# Mutating a nanobody against a YolD-like protein

The target is a YolD-like protein from Acholeplasma laidlawii: MRPYTDRGIIKYSPFDGLAGFVDMMQELRYRLNKKPKPELQEDKLEDMDRIMKSAIQDNKQVTIMYLDDGYVYEYKGFITKLDEINRLLFIDKIKYEINNVIDIIIE

The starting binder is a nanobody, numbered sequentially along its chain: QVQLVESGGGLVQAEGSLRLSCLVSGDIDGYGILGWYRQAPGKQREFVARITFFFIIDYADSVRGRFTISKDNSKKTLYLQMGSLQPEDTAVYYCRLKSGGVYWGQGTQVTVSS

Here is the predicted structure of the unmutated complex.
Amino acid sequence: MRPYTDRGIIKYSPFDGLAGFVDMMQELRYRLNKKPKPELQEDKLEDMDRIMKSAIQDNKQVTIMYLDDGYVYEYKGFITKLDEINRLLFIDKIKYEINNVIDIIIE
Amino acid sequence: QVQLVESGGGLVQAEGSLRLSCLVSGDIDGYGILGWYRQAPGKQREFVARITFFFIIDYADSVRGRFTISKDNSKKTLYLQMGSLQPEDTAVYYCRLKSGGVYWGQGTQVTVSS
Repeated sequence: MRPYTDRGIIKYSPFDGLAGFVDMMQELRYRLNKKPKPELQEDKLEDMDRIMKSAIQDNKQVTIMYLDDGYVYEYKGFITKLDEINRLLFIDKIKYEINNVIDIIIE
Repeated sequence: QVQLVESGGGLVQAEGSLRLSCLVSGDIDGYGILGWYRQAPGKQREFVARITFFFIIDYADSVRGRFTISKDNSKKTLYLQMGSLQPEDTAVYYCRLKSGGVYWGQGTQVTVSS
């Protein structure tokens, strides 16, 4: 009797299947927890314009809130450049797309 | 005094495109929120798009991905590029400026035939 072998009977690993399931569930949770871009009211947008003007003119520290792939993050720093052509806001060494900024305050 | 003058409206077939312009004239300091609103017959005026002085842009969900707002500060002109037009987009389109007060244009008719 030859040993039970290689006719394709063992073509998969149950352990590989479990690891793939965990990765799939983690990816699903990431996708399900994404937030849409908030609708910013007009008075909020006016305040953000005023804050940007003041912070640039007086070199004041700001905190921005920005949306990245459905998640909101904060950063505190100084506005170092505004690129109106490409619509980029530079805070310290980091560039942000203006469309992704959802709040800005002066510290 | 501030004046807003829209142009570029007209009749277009479904899936067509139009570009609206709004010339802003008068004694303003250049800061303010520019926007487009529309009003279909028998309906309330509704928000379409806005752009702030520092180029923060927002769209109504019904037009996102099909319409593009832009401005040219040197020409004091606001634009709305409208693509993939549908009969539901038929309305009078108004230019609006909020800068201390609220100013409206006269409106321009956009009619999208099926």

All structures here, and the effects of all mutations, are computed predictions rather than measurements.

1. Binder Thr52, in CDR2, packs against target Leu45 and hydrogen-bonds to target Asp49, while binder Tyr59 has no steady contact. Is complex formation favoured or disfavoured by Thr52 to Ser together with Tyr59 to Leu? Favoured, in the prediction, and this mutant becomes the incumbent. Ser52 keeps both contacts, and Leu59 makes no lasting ones. Nearby, binder Ile57 gains a backbone hydrogen bond to target Lys37, and binder Asp58 settles against target Leu40. The loop may sit better, though neither mutation can be credited alone.

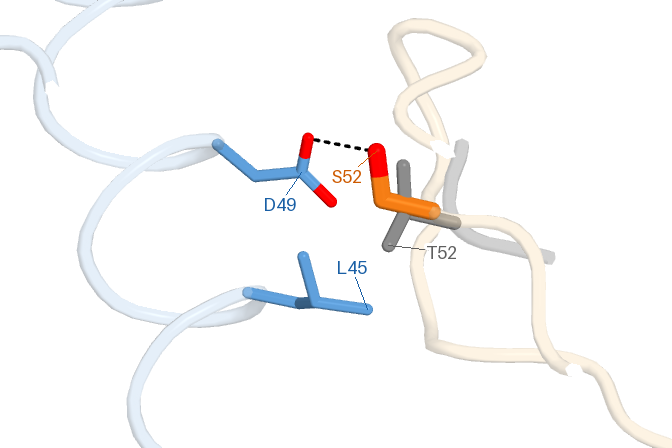
Thr52 to Ser beside target Leu45 and Asp49, with the old side chain gray, the new one orange and target residues blue. The close-ups each come from a single predicted structure, whose polar contacts are dashed; the text goes by what most predictions agree on, which may be fewer bonds.

2. Binder Phe55 in CDR2 rests on target Glu84 and Ile98, and binder Lys98 in CDR3 lies against target Glu42 and forms salt bridges with Asp43 and Glu46. Do Phe55 to Thr and Lys98 to Pro make a stronger binder, a weaker one, or no change? A much weaker one is predicted, with no reliable placement on the target. Losing a broad ring, losing a positive charge or constraining the backbone with proline could each be responsible.

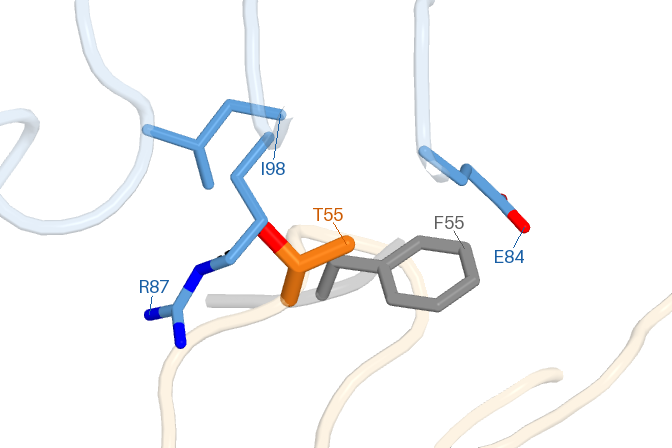
Phe55 to Thr, shown with target Glu84, Arg87 and Ile98.

3. Binder Tyr31 in CDR1 leans on target Lys53, and binder Phe53 in CDR2 hydrogen-bonds to target Asp49 through its backbone. Would Tyr31 to Ile with Phe53 to Tyr be a step backward? No, the prediction is more like standing still, and the incumbent stays. Both contacts survive, probably because isoleucine can also pack against a lysine's carbon chain and a backbone bond asks little of the side chain.

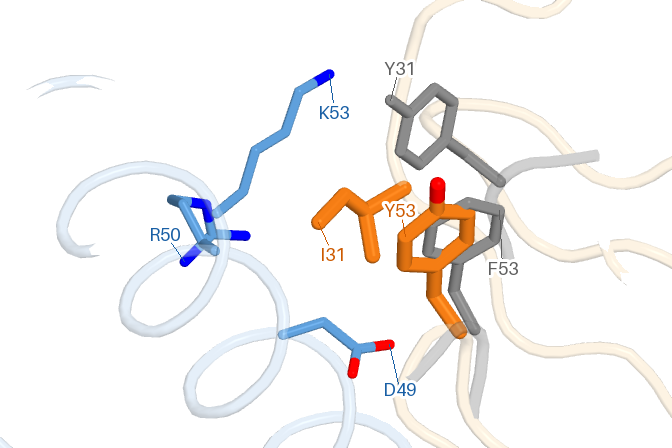
Tyr31 to Ile and Phe53 to Tyr, with target Asp49, Arg50 and Lys53.

4. Binder Gly32 in CDR1 only grazes target Asp49. Does Gly32 to Val favour or disfavour the complex? It is predicted to disfavour it, and the mutant's position on the target becomes uncertain. So faint a contact does not explain the loss. Glycine may permit a loop shape that branched valine cannot adopt.

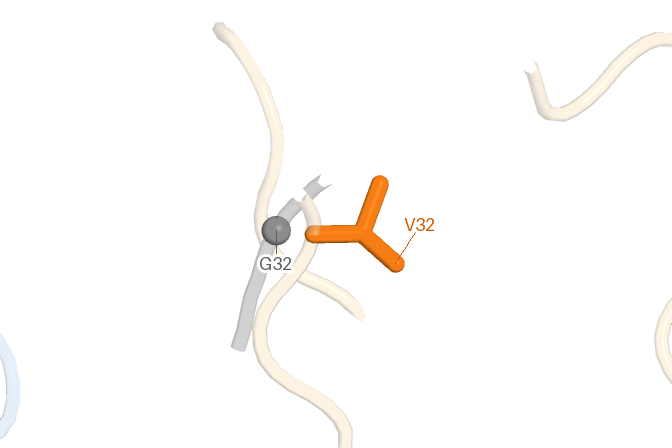
Gly32 to Val, with no target residue near enough to be drawn.

5. Binder Arg96 in CDR3 forms a salt bridge with target Glu42. Where does Arg96 to Gly belong: stronger, weaker or unchanged? Far weaker, by prediction, with no convincing complex. Glycine removes the whole side chain, so the cost could lie in the missing charge, the missing bulk or a looser backbone.

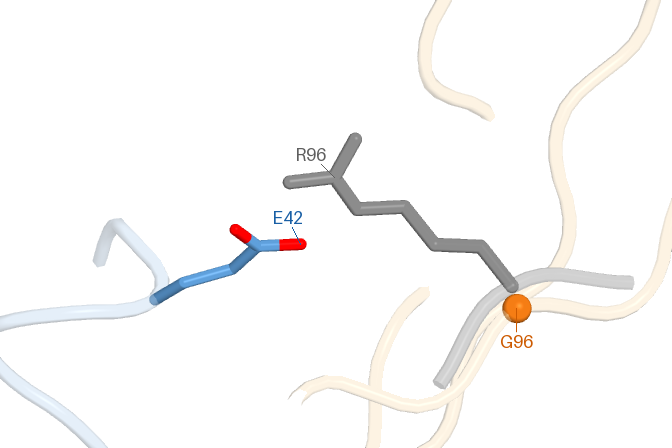
Arg96 to Gly, shown with target Glu42.

6. With the incumbent's Arg96 still paired to target Glu42, would Arg96 to Asn be a setback? Yes, predicted binding worsens sharply, and again no dependable arrangement emerges. Asparagine can donate hydrogen bonds, but it is short and neutral. Together, the two replacements suggest that this position needs reach and positive charge to engage the glutamate.

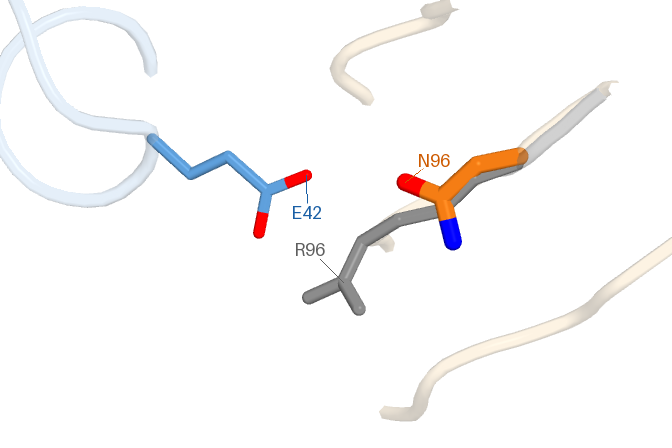
Arg96 to Asn, laid onto the earlier design's pose beside target Glu42.

7. Binder Tyr31 touches target Lys53, while binder Ser52 packs on target Leu45 and hydrogen-bonds to Asp49. Is complex formation helped or hindered by Tyr31 to Phe plus Ser52 to Ala? Greatly hindered, in the prediction, which cannot place the binder with confidence. Each mutation deletes a hydroxyl. Since position 31 accepted isoleucine in an earlier pair, the serine's bond to Asp49 is the likelier loss, although no mutant isolates it.

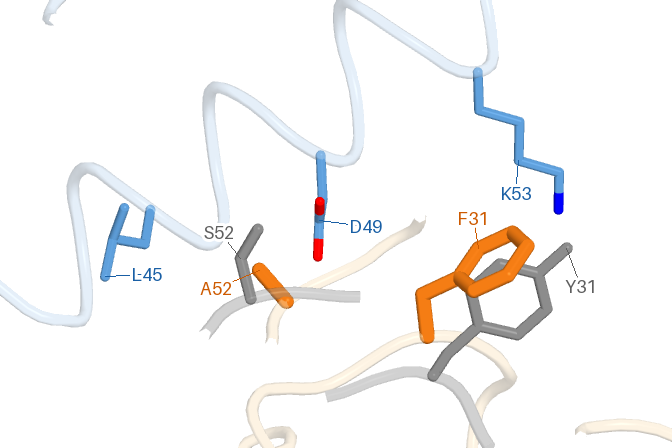
Ser52 to Ala and Tyr31 to Phe, with target Leu45, Asp49 and Lys53.

8. Binder Phe55 lies against target Glu84 and Ile98. Does Phe55 to Tyr give a stronger binder, a weaker one, or no change? A stronger one is predicted, and it takes over as the incumbent. Tyr55 keeps both contacts and also packs against target Arg87. This patch mixes greasy and charged side chains, so it plausibly suits an aromatic ring with a polar tip.

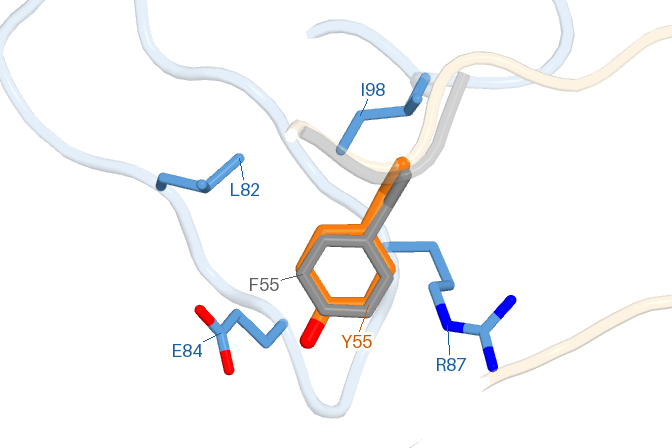
Phe55 to Tyr among target Leu82, Glu84, Arg87 and Ile98.

9. Binder Asp58 in CDR2 packs against target Glu39 and Leu40, which puts two negative charges close together. Would Asp58 to Ser be a step backward? No, a predicted step forward, and the mutation is carried on. Ser58 still touches Leu40 and now hydrogen-bonds to its backbone, while binder Phe47, in the framework, gains contact with Glu39. Trading charge repulsion for a hydrogen bond probably lets this target loop fit more snugly.

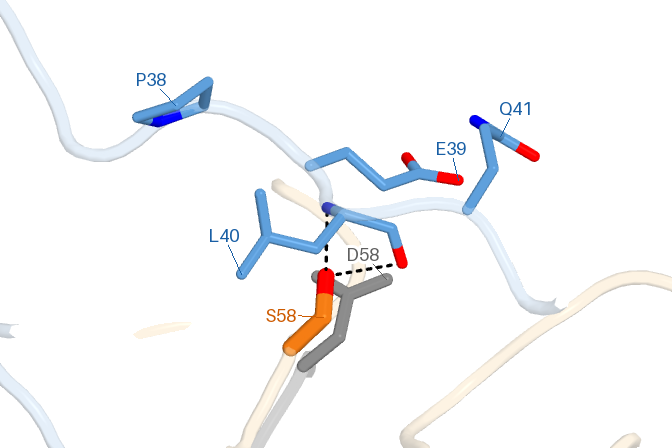
Asp58 to Ser alongside target Pro38, Glu39, Leu40 and Gln41.

10. Binder Ile57 in CDR2 holds target Lys37 through a backbone hydrogen bond. Is the complex favoured or disfavoured by Ile57 to Thr? Favoured, as modelled, making this mutant the incumbent. Thr57 retains the backbone bond and adds a hydrogen bond to target Asn99. Threonine branches as isoleucine does, so it likely preserves the local shape while offering a hydroxyl to a polar neighbour.

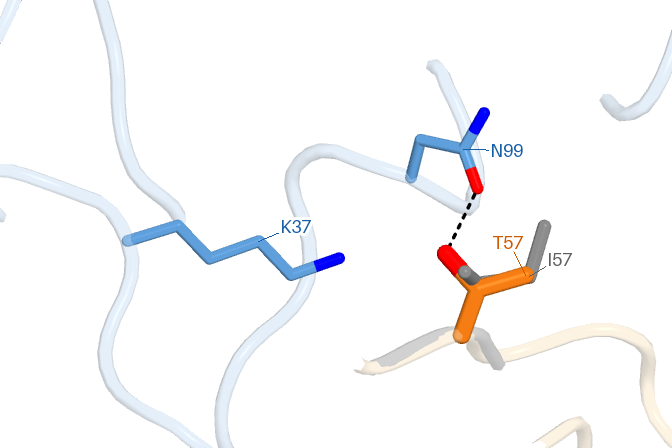
Ile57 to Thr, shown with target Lys37 and Asn99.

11. Binder Ile33 in CDR1 nestles against Glu42, Leu45 and Glu46 on a target helix. Is the Ile33 to Tyr mutant stronger, weaker or unchanged? Much weaker, the prediction says, and it finds no trustworthy fit. Isoleucine already meets the helix closely, so a long, rigid ring probably has no room and holds the surfaces apart.

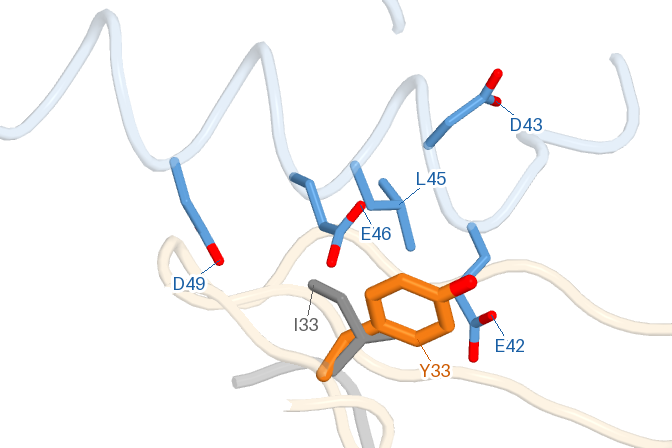
Ile33 to Tyr, laid onto the earlier design's pose with target Glu42, Asp43, Leu45, Glu46 and Asp49.

12. Binder Ile33 sits on that same helix, and binder Lys98 touches target Glu42 and forms a salt bridge with Glu46. Would Ile33 to Val with Lys98 to Arg set the binder back? No, predicted binding holds about level, so the incumbent remains. Val33 keeps isoleucine's partners, and Arg98 packs against and forms salt bridges with both glutamates. Both swaps preserve the original chemistry, which may explain the tolerance, though a gain from one could mask a loss from the other.

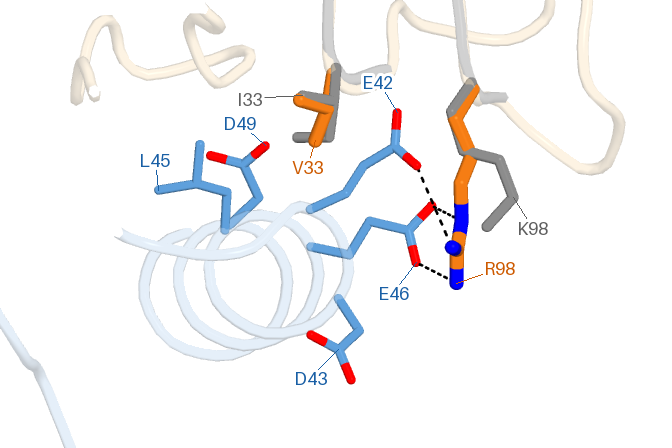
Ile33 to Val and Lys98 to Arg, with target Glu42, Asp43, Leu45, Glu46 and Asp49.

13. Binder Phe54 in CDR2 packs among target Asp49, Met52, Lys53, Ile56 and Leu82, and its backbone hydrogen-bonds to Asp49. Does Phe54 to Tyr favour or disfavour complex formation? Neither; the prediction is essentially unaffected, and phenylalanine stays. Tyr54 makes the same contacts and no new hydrogen bond. The ring seems to do the work in this largely hydrophobic site, with little for a hydroxyl to add.

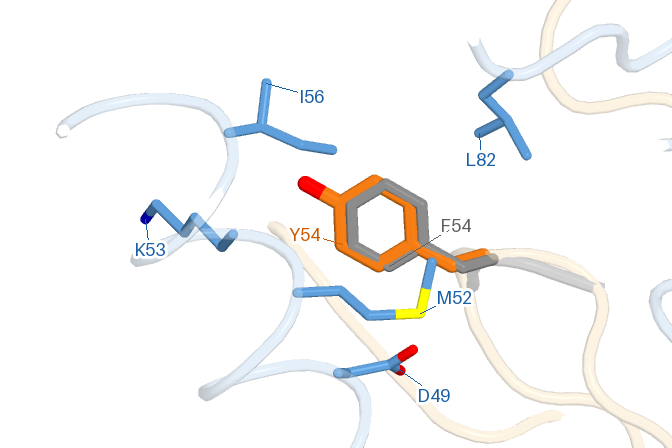
Phe54 to Tyr among target Asp49, Met52, Lys53, Ile56 and Leu82.

14. Binder Phe53 contributes a backbone hydrogen bond to target Asp49. Does Phe53 to Met strengthen binding, weaken it, or leave it alone? No real change is predicted, and the mutation is not kept. Met53 preserves the bond and adds packing on Asp49, while a salt bridge between binder Arg50 and target Glu39 disappears. With tyrosine also tolerated here in a pair, the backbone appears to matter more than the side chain.

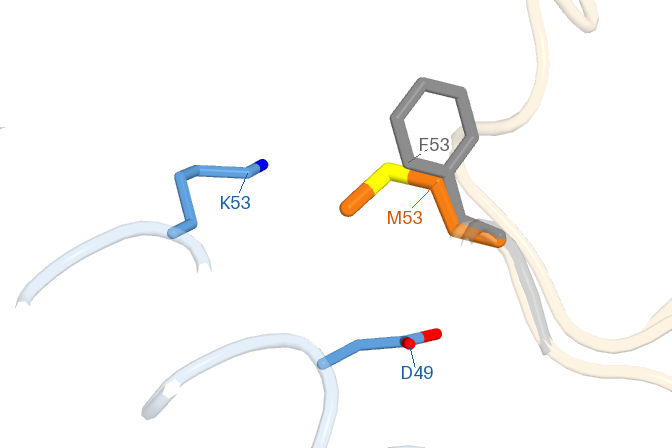
Phe53 to Met beside target Asp49 and Lys53.

15. Binder Arg50 in CDR2 forms a salt bridge with target Glu39, hydrogen-bonds to the backbone of Leu40, and lies along Gln41, Glu42 and Leu45. Would Arg50 to Glu be a step backward? Yes, a large one in predicted binding, leaving no well-defined complex. Glutamate brings negative charge to an already acidic surface and cannot donate arginine's hydrogen bond. Repulsion and lost contacts probably both contribute.

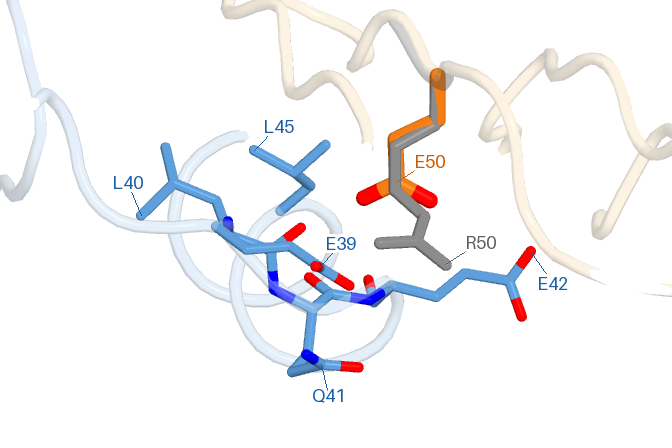
Arg50 to Glu, laid onto the earlier design's pose with target Glu39, Leu40, Gln41, Glu42 and Leu45.

16. Binder Ser58 touches target Leu40 and hydrogen-bonds to its backbone. Is complex formation favoured or disfavoured by Ser58 to Ile? Heavily disfavoured, as computed. Ile58 packs on target Glu39 and Leu40 but cannot make serine's bond. Binder Arg50 loses its salt bridge to Glu39, and binder Tyr55 leaves target Ile98, although binder Thr57 gains a backbone bond to target Asn99. The extra bulk seems to disturb the neighbouring contacts.

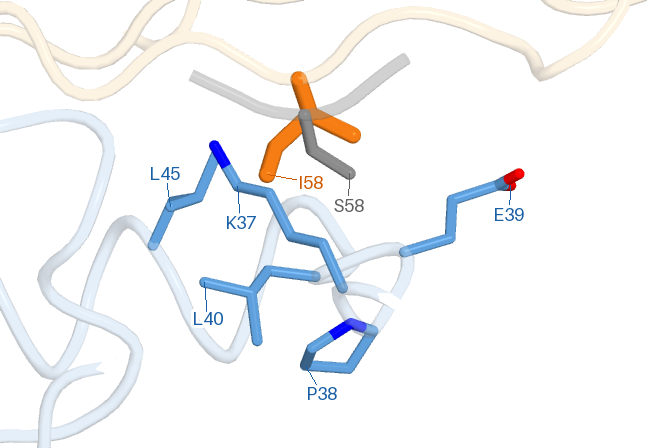
Ser58 to Ile, with target Lys37, Pro38, Glu39, Leu40 and Leu45.

17. With the incumbent's Ser58 still bonded to the backbone of target Leu40, does Ser58 to Gln make a stronger binder, a weaker one, or no change? A far weaker one is predicted. Gln58 rests on target Glu39 and Leu40 without the hydrogen bond. Binder Phe47 loses contact with Glu39, and binder Arg50 loses both its salt bridge to Glu39 and its bond to Leu40. Polarity alone seems insufficient: aspartate, isoleucine and glutamine all trail serine, suggesting a tight spot suited to a small hydrogen-bond donor.

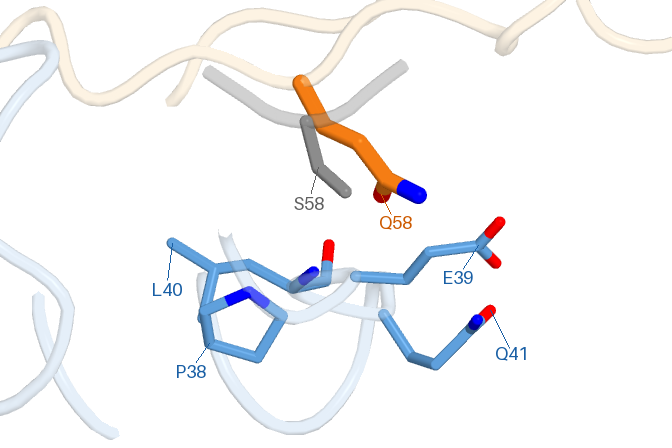
Ser58 to Gln alongside target Pro38, Glu39, Leu40 and Gln41.

The best design overall is the mutant from trial 10, which carries Thr52 to Ser, Phe55 to Tyr, Ile57 to Thr, Asp58 to Ser and Tyr59 to Leu. It is predicted to bind far better than the starting nanobody, with a confidently modelled interface.

Its sequence is: QVQLVESGGGLVQAEGSLRLSCLVSGDIDGYGILGWYRQAPGKQREFVARISFFYITSLADSVRGRFTISKDNSKKTLYLQMGSLQPEDTAVYYCRLKSGGVYWGQGTQVTVSS

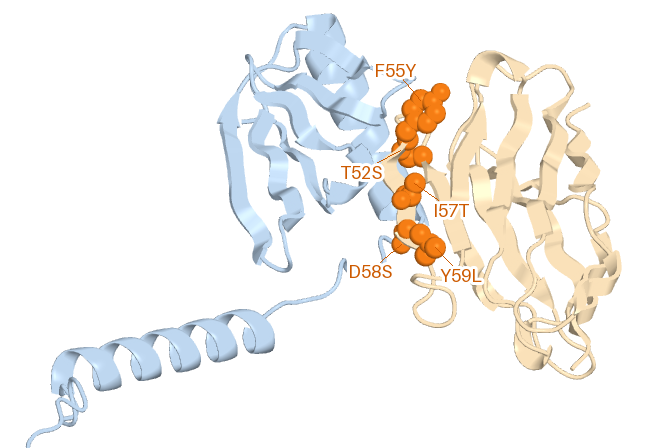
The final complex, with the target pale blue, the binder pale orange and the side chains that differ from the start as orange spheres.

So what does this target want? Along its acidic face, the predictions favour long, positive binder side chains: Arg50 for target Glu39, Arg96 for Glu42, and Lys98, or perhaps arginine, for Glu46. They also favour compact hydrophobic packing, with binder Ile33 against target Leu45 and its flanking glutamates. Binder Ile56, never varied, lies on target Leu45, Met48 and Ile98.

CDR2 carries most of the interface. The predictions favour an aromatic ring at binder position 54, against target Met52, Ile56 and Leu82, and tyrosine at 55, which in the final model also hydrogen-bonds to target Glu84. Small hydroxyl-bearing residues suit binder positions 52, 57 and 58, meeting target Asp49, Asn99 and the Leu40 backbone respectively. Binder position 53, and probably 31, allow more freedom.

On the binder, the predictions argue against negative charge at 50 or 58, short neutral residues at 96, and added bulk at 32, 33 or 58. Alanine at 52, threonine at 55 and proline at 98 are also suspect, though each was tried only as part of a pair.